The target is a Nudix hydrolase domain-containing protein.

Target sequence: MSNQLTDKVKFVQKVALIHEDKVLILKRSNDSQSRPGAWDLPGGNTEWPDLTQPTGNSHTADIVREVEEETGLKINPEKFNDQSLVLFYTFFEPDIQRYSFNCGWRVLLSNDFDPNSIVISNEHTDQVWISLTELDQYDFGEPIGTYIKTIIRNALQRK

Starting minibinder sequence: HDKEDPKAVLIALLSFLEMIINKGNWPEDNAPSEDLQKILQRLQELLQELDDDDDDDDDGDDDFDADDEDAIKKIIRLLQAMERVFKQYLRSN

Co-folded model of the target and the binder:
Amino acid sequence: MSNQLTDKVKFVQKVALIHEDKVLILKRSNDSQSRPGAWDLPGGNTEWPDLTQPTGNSHTADIVREVEEETGLKINPEKFNDQSLVLFYTFFEPDIQRYSFNCGWRVLLSNDFDPNSIVISNEHTDQVWISLTELDQYDFGEPIGTYIKTIIRNALQRK
Amino acid sequence: HDKEDPKAVLIALLSFLEMIINKGNWPEDNAPSEDLQKILQRLQELLQELDDDDDDDDDGDDDFDADDEDAIKKIIRLLQAMERVFKQYLRSN
Repeated sequence: MSNQLTDKVKFVQKVALIHEDKVLILKRSNDSQSRPGAWDLPGGNTEWPDLTQPTGNSHTADIVREVEEETGLKINPEKFNDQSLVLFYTFFEPDIQRYSFNCGWRVLLSNDFDPNSIVISNEHTDQVWISLTELDQYDFGEPIGTYIKTIIRNALQRK
Repeated sequence: HDKEDPKAVLIALLSFLEMIINKGNWPEDNAPSEDLQKILQRLQELLQELDDDDDDDDDGDDDFDADDEDAIKKIIRLLQAMERVFKQYLRSN
């Protein structure tokens, strides 16, 4: 695809999918260009809207698509709203002069959700549901991945 | 669409802020909407400036780079303002 997402500004979205006080984390492929083998949340770089068809909330459509591709879950787009926002964070990458703004979403899955129904894509090699007390056992690839741990803490501590 | 167009960035940010402001169930005594509405207004003004700037009396392809870079810098400052507002409200909940 185009490298336009890394030009001067990029928008990153991550989702803490929560079931019974645990969050889903995914292990990045060892072939990944960034943070190979590190743990991660579903989500990624958001594509900027196509100006020929700019309709509605394009970042919501993008995160719904990414979650389905990476986990098999179809999340109702209305779950991405002000009540589900748990982090808004900017990060400057001085080597490439790029600003990323990052948001973290909290999505509670239903009580009857089957945690074994996750189907990961080939971008990841593993999946696990973790509690807040287990969070520090996993490597999210510091410093770039530090905000992911912040999203997870915020999402699991929110009442 | 094909590259990082400041209009596309602005439209995405406006859509994001509109969702937060308009769909928000903000408590009456902790409503961040005034600060976010000011940022929304500044983004709308910047988008209007880009639309009203109907000057293609330039040599074409390269003109967009200089004005786009200035627009991107303004967008980054507004993103930093958004971060400060969200840090305040997420901390106070």

Every structure and binding outcome here is a prediction drawn from modelled complexes of binder and target, not a measurement.

How should the Glu4Asp/Gln80Met variant rank against the starting design, the running best for now?

Prediction: About level, so neither swap is kept. Binder Glu4, in the opening loop, rests on target Trp48 close to the like-charged Asp7, while the shorter Asp4 only grazes Thr6 and Asp7. In the binder's third helix, Met80 loses most of the contact Gln80 makes with target Tyr99. Neither original contact appears essential.

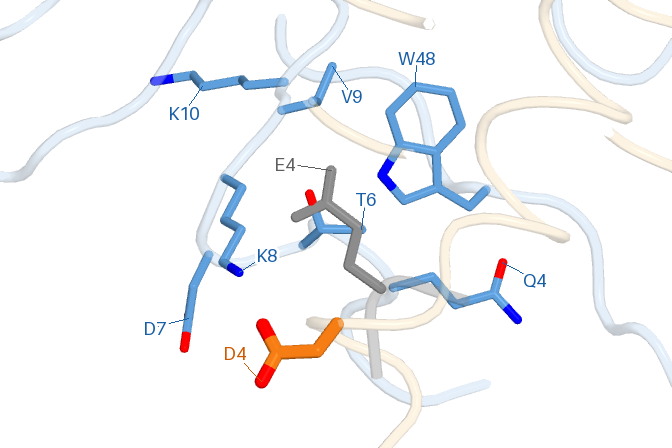
Glu4Asp near target Thr6, Asp7 and Trp48, with the old side chain gray, the new one orange and target residues blue. Here and below, any dashes link polar atoms that lie close in one sampled model; the discussion ignores those that don't recur across predictions.

I'm worried Ile76Phe/Phe86Ala might wreck binding. Should I be?

Prediction: Yes, binding is expected to worsen. In the binder's third helix, Ile76 sits against target Val9 and Tyr99, and Phe86 against Leu85 and Phe88. The variant has no reliable pose, so any explanation is tentative: a ring may crowd the first site, while alanine leaves the second hydrophobic patch uncovered.

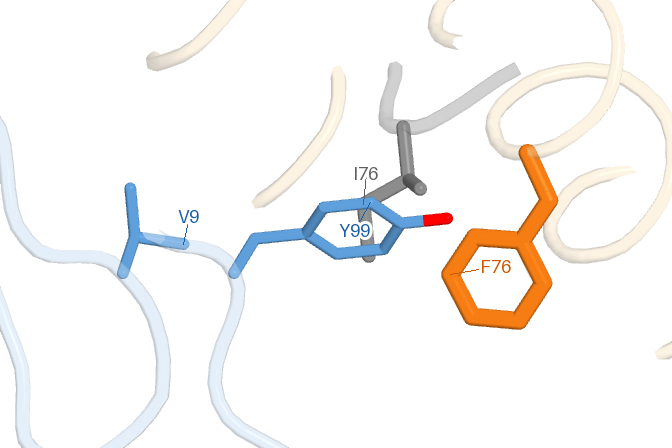
Ile76Phe beside target Val9 and Tyr99.

How would binding shift if the binder took on Ala8Gln/Phe16Leu?

Prediction: It would likely weaken. Both positions lie in the binder's first helix. Ala8 touches target Leu51, and Phe16 nestles among Phe11, His59, Leu85, Phe88, Cys103 and Trp105. Leucine may fill that aromatic-rich pocket less fully, but with two swaps and an uncertain pose, the cause stays open.

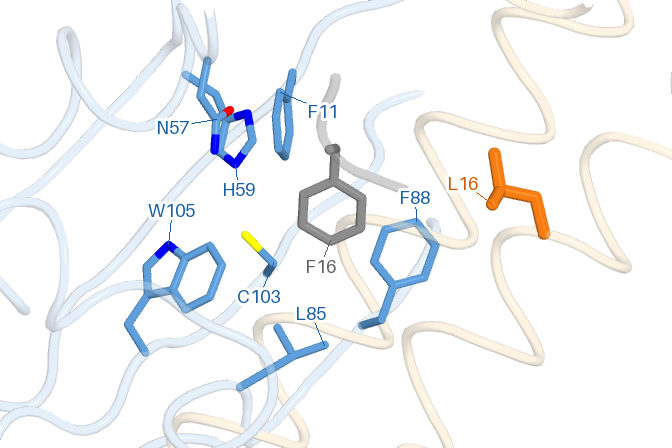
Phe16Leu among target Phe11, His59, Phe88 and Trp105, with the variant overlaid on the earlier pose.

After His1Ser/Ala8Gln/Gln80Glu, does binding to the target go down?

Prediction: Yes, it goes down, and the model cannot place the binder with confidence. Binder His1 has no lasting target contact to lose. Gln8 brings a longer, polar side chain to the spot beside target Leu51, and Glu80 adds a negative charge where glutamine meets Tyr99. Either could be responsible.

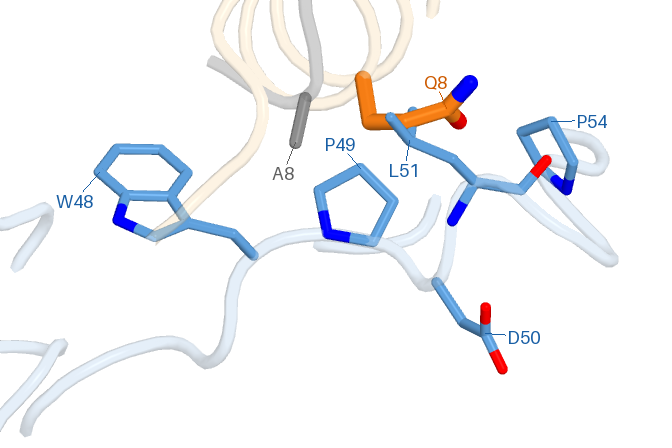
Ala8Gln near target Trp48, Pro49 and Leu51, with the variant overlaid on the earlier pose.

Would trading the running best for Glu4Ser/Ala12Gly/Phe16Val improve binding?

Prediction: No, it is a setback, with no trustworthy pose to inspect. Binder Glu4 touches target Trp48, Ala12 lies on Trp48 and Pro49, and Phe16 occupies the aromatic pocket. All three side chains shrink, which plausibly removes packing. Glycine and valine also favor a helix less than the residues they replace.

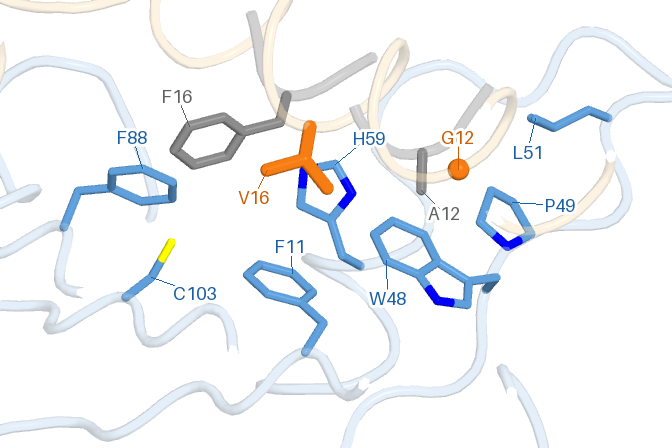
Phe16Val and Ala12Gly near target Phe11, Trp48, Pro49 and Phe88.

Where should Phe16Tyr/Glu69Arg/Phe86Glu rank against the running best?

Prediction: Below it. Binder Tyr16 keeps its ring but adds a hydroxyl that the pocket may not accommodate. Glu86 puts a charge where phenylalanine covers target Leu85 and Phe88, and Arg69 reverses a charge that only brushes target Lys8. Burying polar groups is a plausible cost, though the pose is too uncertain to confirm it.

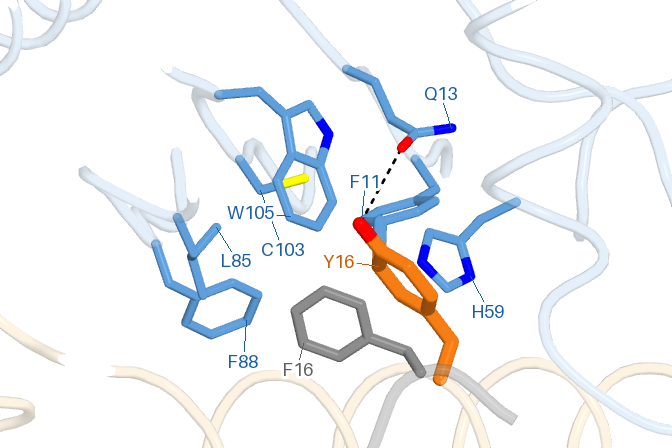
Phe16Tyr among target Phe11, His59, Phe88 and Trp105.

Should I worry that Glu4Arg/Leu79Phe/Met82Gln might damage binding?

Prediction: Yes, binding should worsen, and no dependable pose emerges. Binder Arg4 might be expected to suit the nearby target Asp7, but any benefit fails to show. In the third helix, Leu79 meets target Phe101 and Met82 meets Phe88. Extra bulk at the first and polarity at the second could each disturb packing on these rings.

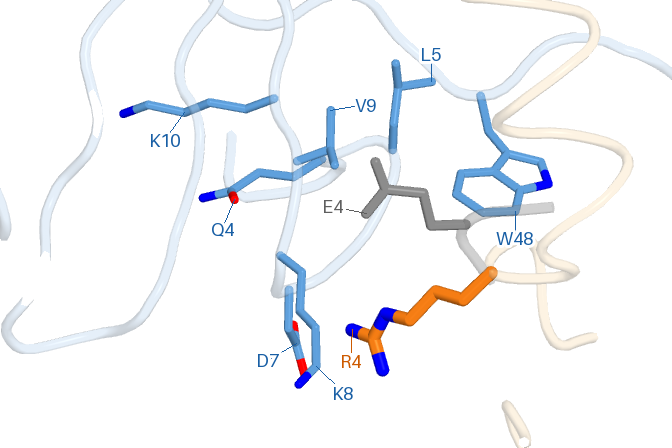
Glu4Arg near target Asp7, Lys8 and Trp48.

What would happen to binding if the binder took on Ile11Val/Ile72Met?

Prediction: It would probably strengthen greatly, and this variant becomes the running best. Binder Val11, in the first helix, keeps isoleucine's contacts with target Pro49 and Leu51 using one carbon fewer. In the third helix, Ile72 leans on target Lys8, whereas the flexible Met72 reaches Val9. That hydrophobic pairing may help, but such modest changes do not fully explain the gain, and neither swap is tested alone.

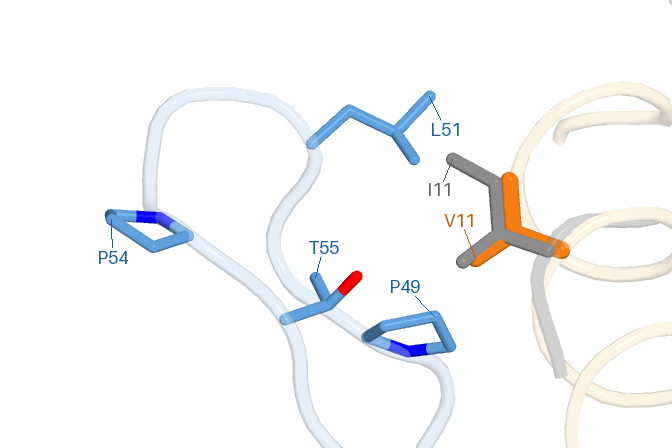
Ile11Val beside target Pro49 and Leu51.

Does binding drop after Lys3Arg/Ala12Gly/Met82Gln?

Prediction: Yes, it drops steeply. Binder position 3 makes no stable contact with either side chain. Gly12 keeps only a trace of alanine's contact with target Trp48 and Pro49, and Gln82 lets go of Phe88. Binder Glu83 also loses its packing on target Phe88 and Tyr89 and its hydrogen bond to the Thr90 backbone. New contacts from binder Val9, Leu13 and Leu90 apparently cannot compensate.

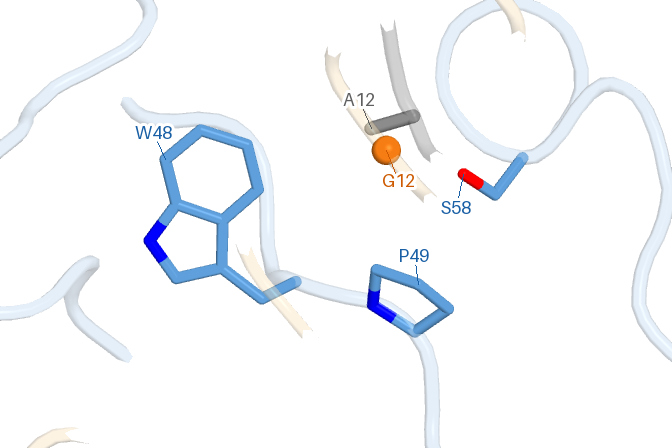
Ala12Gly beside target Trp48 and Pro49.

Would Ala8Glu/Lys73Tyr be an improvement on the running best?

Prediction: No, it is a major setback. In the running best, binder Ala8 fits against target Pro49 and Leu51. Glu8 keeps only Leu51 and brings a charge to a nonpolar surface, a likely penalty. Binder Tyr73 finds target Leu5 where lysine has no regular partner, so a new contact is no guarantee of a better design.

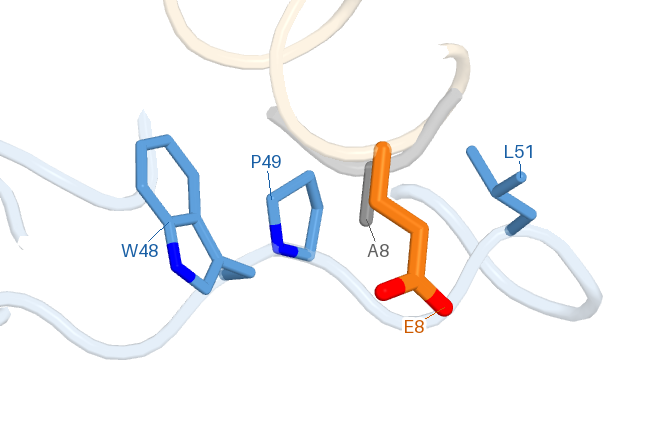
Ala8Glu near target Trp48, Pro49 and Leu51.

How should Trp26Ser/Glu83Tyr rank against the running best?

Prediction: Far below it. Binder Trp26, in a loop, rests on target Asp82, and serine removes most of its bulk. Binder Glu83 lies along target Phe88, Tyr89 and Thr90, hydrogen bonding to both the backbone and side chain of Thr90. A tyrosine ring is unlikely to reproduce that arrangement, although the variant's pose is unresolved.

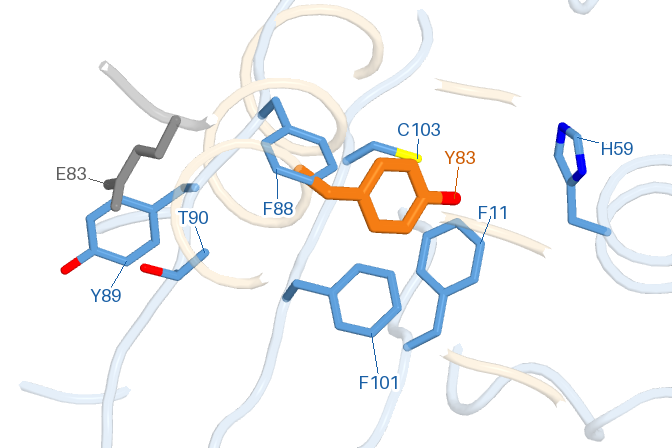
Glu83Tyr near target Phe88, Tyr89 and Thr90, with the variant overlaid on the earlier pose.

I'm worried Leu79Ile/Gln80Lys/Leu90Ile might wreck binding. Should I be?

Prediction: No, they should enhance it, and all three carry forward in the new running best. These third-helix swaps preserve their target partners: Ile79 packs against Phe88 and Phe101, Lys80 touches and hydrogen bonds to Tyr99, and Ile90 covers Leu85, Val86 and Leu87. The backbone of binder Asn25 gains a hydrogen bond to target Gln83. A subtly better fit is possible, but the contacts single out no swap.

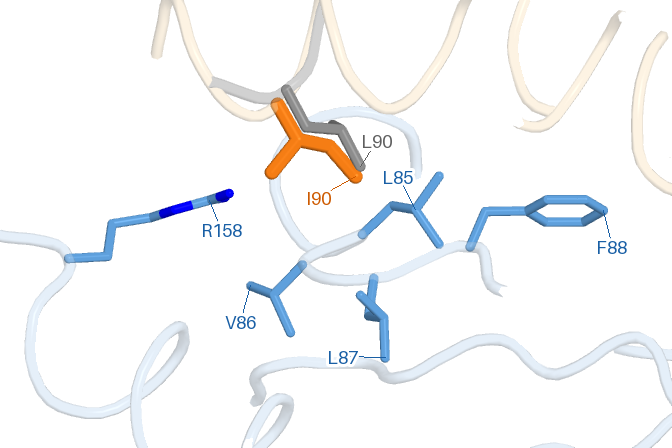
Leu90Ile beside target Leu85, Val86 and Leu87.

How would binding shift with Ala8Leu/Glu83Asp/Ile90Met?

Prediction: It would likely weaken sharply. Binder Leu8 trades target Pro49 for Trp48 while keeping Leu51. The shorter Asp83 retains the hydrogen bonds to target Thr90 but no longer reaches Tyr89, and Met90 loses target Leu87. The bond from binder Asn25 to target Gln83 also disappears. Each swap preserves chemical character, which suggests that length and shape matter too.

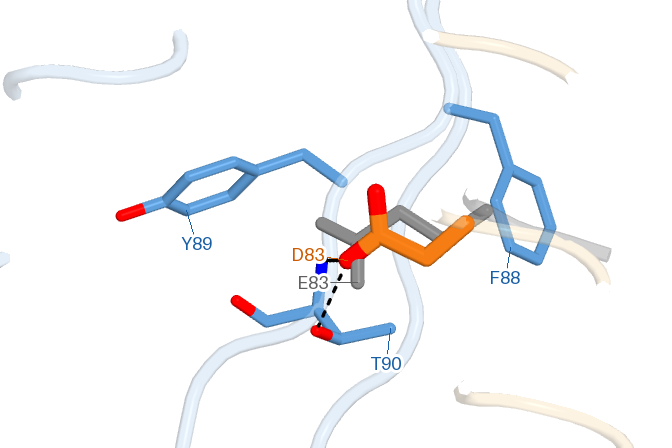
Glu83Asp beside target Phe88, Tyr89 and Thr90.

After Ser15Ala/Phe16Glu, does binding go down?

Prediction: Yes, a long way, and the binder's placement becomes uncertain. Binder Ser15 only skims target Ser58 and His59, so alanine gives up little. Glu16 replaces the ring held among target Phe11, His59, Leu85, Phe88 and Trp105 with a carboxylate. Burying that charge is the likelier cause, and it fits the decline in every variant lacking Phe16.

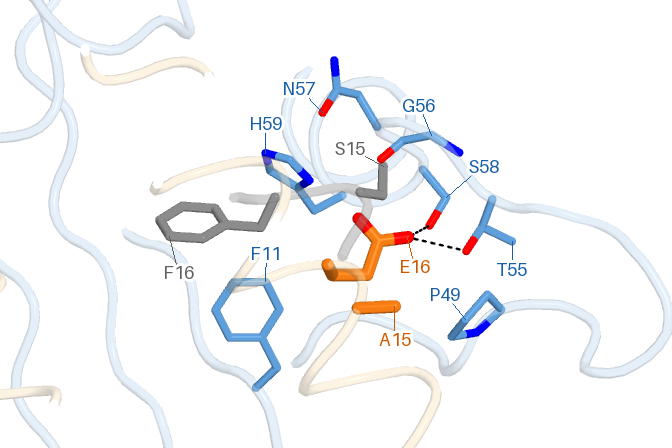
Phe16Glu and Ser15Ala near target Phe11, Ser58 and His59.

Would moving to Glu69Asp/Glu83Pro/Ile90Thr improve binding?

Prediction: No, it is a severe setback. Binder Asp69 loses a faint contact with target Asp7. Pro83 gives up target Tyr89 and the hydrogen bonds to Thr90, and may distort the third helix. The smaller, more polar Thr90 of the binder keeps target Leu85 but loses Val86 and Leu87. Binder Glu4, Met19 and Ile76 each shed a contact too, suggesting wider loosening.

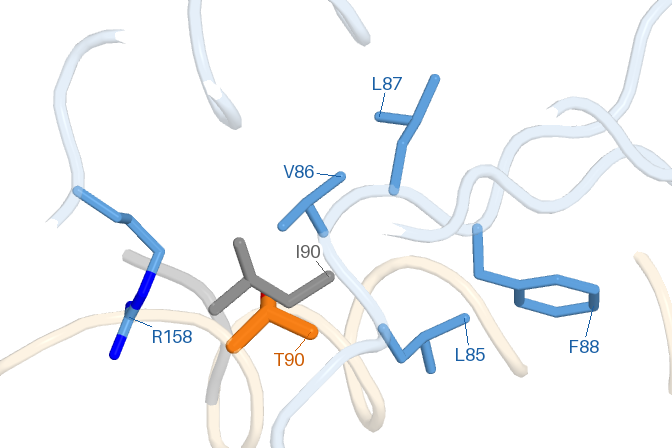
Ile90Thr beside target Leu85, Val86 and Leu87.

Where should Glu4Lys/Glu83Gln rank against the running best?

Prediction: Far below it. In the running best, binder Glu4 packs against target Lys8, Val9 and Trp48 and hydrogen bonds to the Val9 backbone, whereas Lys4 merely grazes Asp7. Binder Ala8 slips off target Pro49 and Leu51, and the Asn25 bond to target Gln83 is lost. The binder's own Gln83 keeps all of glutamate's contacts, pointing toward position 4, though losing the charge at 83 may also matter.

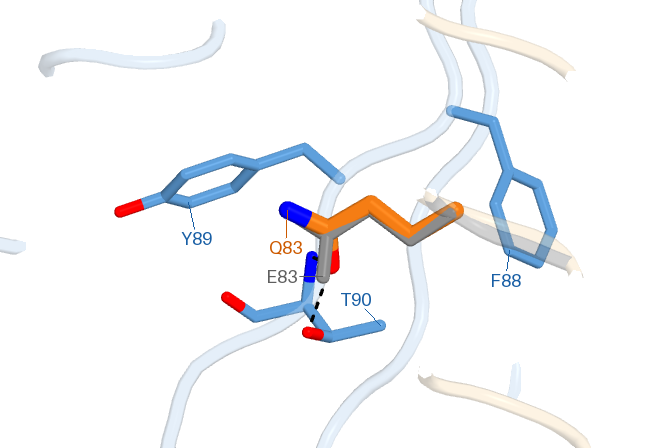
Glu83Gln beside target Phe88, Tyr89 and Thr90.

Should I worry that Glu4Ser/Ala12Leu/Ser15Glu might damage binding?

Prediction: No, they should enhance it, and the variant becomes the running best. Binder Ser4 gives up glutamate's packing but keeps a hydrogen bond to the target Val9 backbone and adds a backbone-to-backbone bond with Asp7. Leu12 extends alanine's contact with target Trp48 to Phe11, Pro49 and Phe101. Glu15 reaches farther than serine, hydrogen bonding to the backbones of target Gly56 and Ser58 and to the Ser58 side chain. Binder Ala8 shifts from target Pro49 to Trp48. Fuller packing and new bonds probably contribute together. Ser4 also appears in an earlier step that fares worse, so it is no assured gain alone.

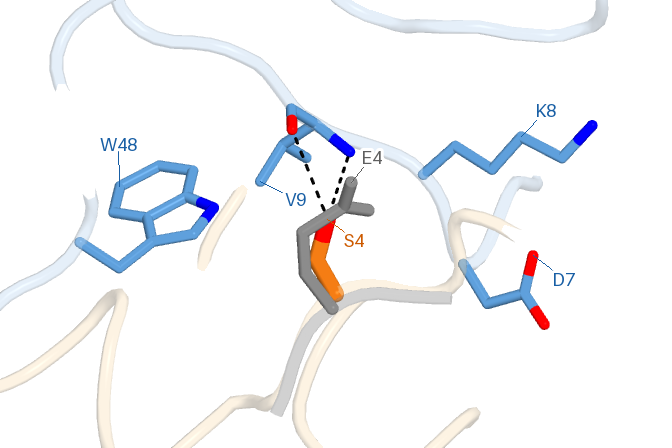
Glu4Ser near target Asp7, Lys8, Val9 and Trp48.

The best design overall carries Glu4Ser/Ile11Val/Ala12Leu/Ser15Glu/Ile72Met/Leu79Ile/Gln80Lys/Leu90Ile. It is predicted to bind far better than the start, through a confidently modelled interface.

Final sequence: HDKSDPKAVLVLLLEFLEMIINKGNWPEDNAPSEDLQKILQRLQELLQELDDDDDDDDDGDDDFDADDEDAMKKIIRLIKAMERVFKQYIRSN

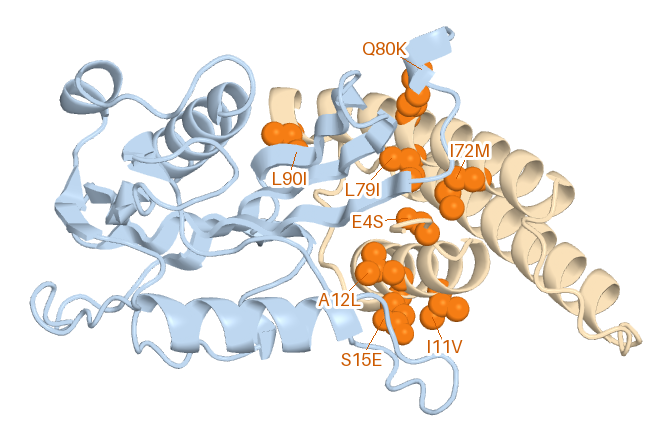
The final complex, with the target pale blue, the binder pale orange and side chains that differ from the start as orange spheres.

So what does this target want from a binder?

The predictions favor two helices of well-fitted hydrophobic side chains, supported by hydrogen bonds. On the binder's first helix, they favor Phe16 in the pocket around target Phe11, Phe88 and Trp105, along with a small Ala8, a compact Val11 and a larger Leu12 on the surface formed by target Trp48, Pro49 and Leu51. On the third helix, they favor nonpolar Met72, Ile76, Ile79, Met82, Phe86 and Ile90, spanning target Val9, Tyr99, Phe101 and Leu85 to Phe88. The preferred polar links are binder Glu83 to target Thr90, Glu15 to Gly56 and Ser58, and Ser4 to the backbone of Asp7 and Val9.

The predictions disfavor replacing binder Phe16 or Glu83, enlarging Ala8, and placing glycine at 12 or a positive charge at 4. They also count against rings at 76 or 79, polar side chains at 82, 86 or 90, and alanine at 86. Every step combines swaps, so these preferences are inferred from groups of changes.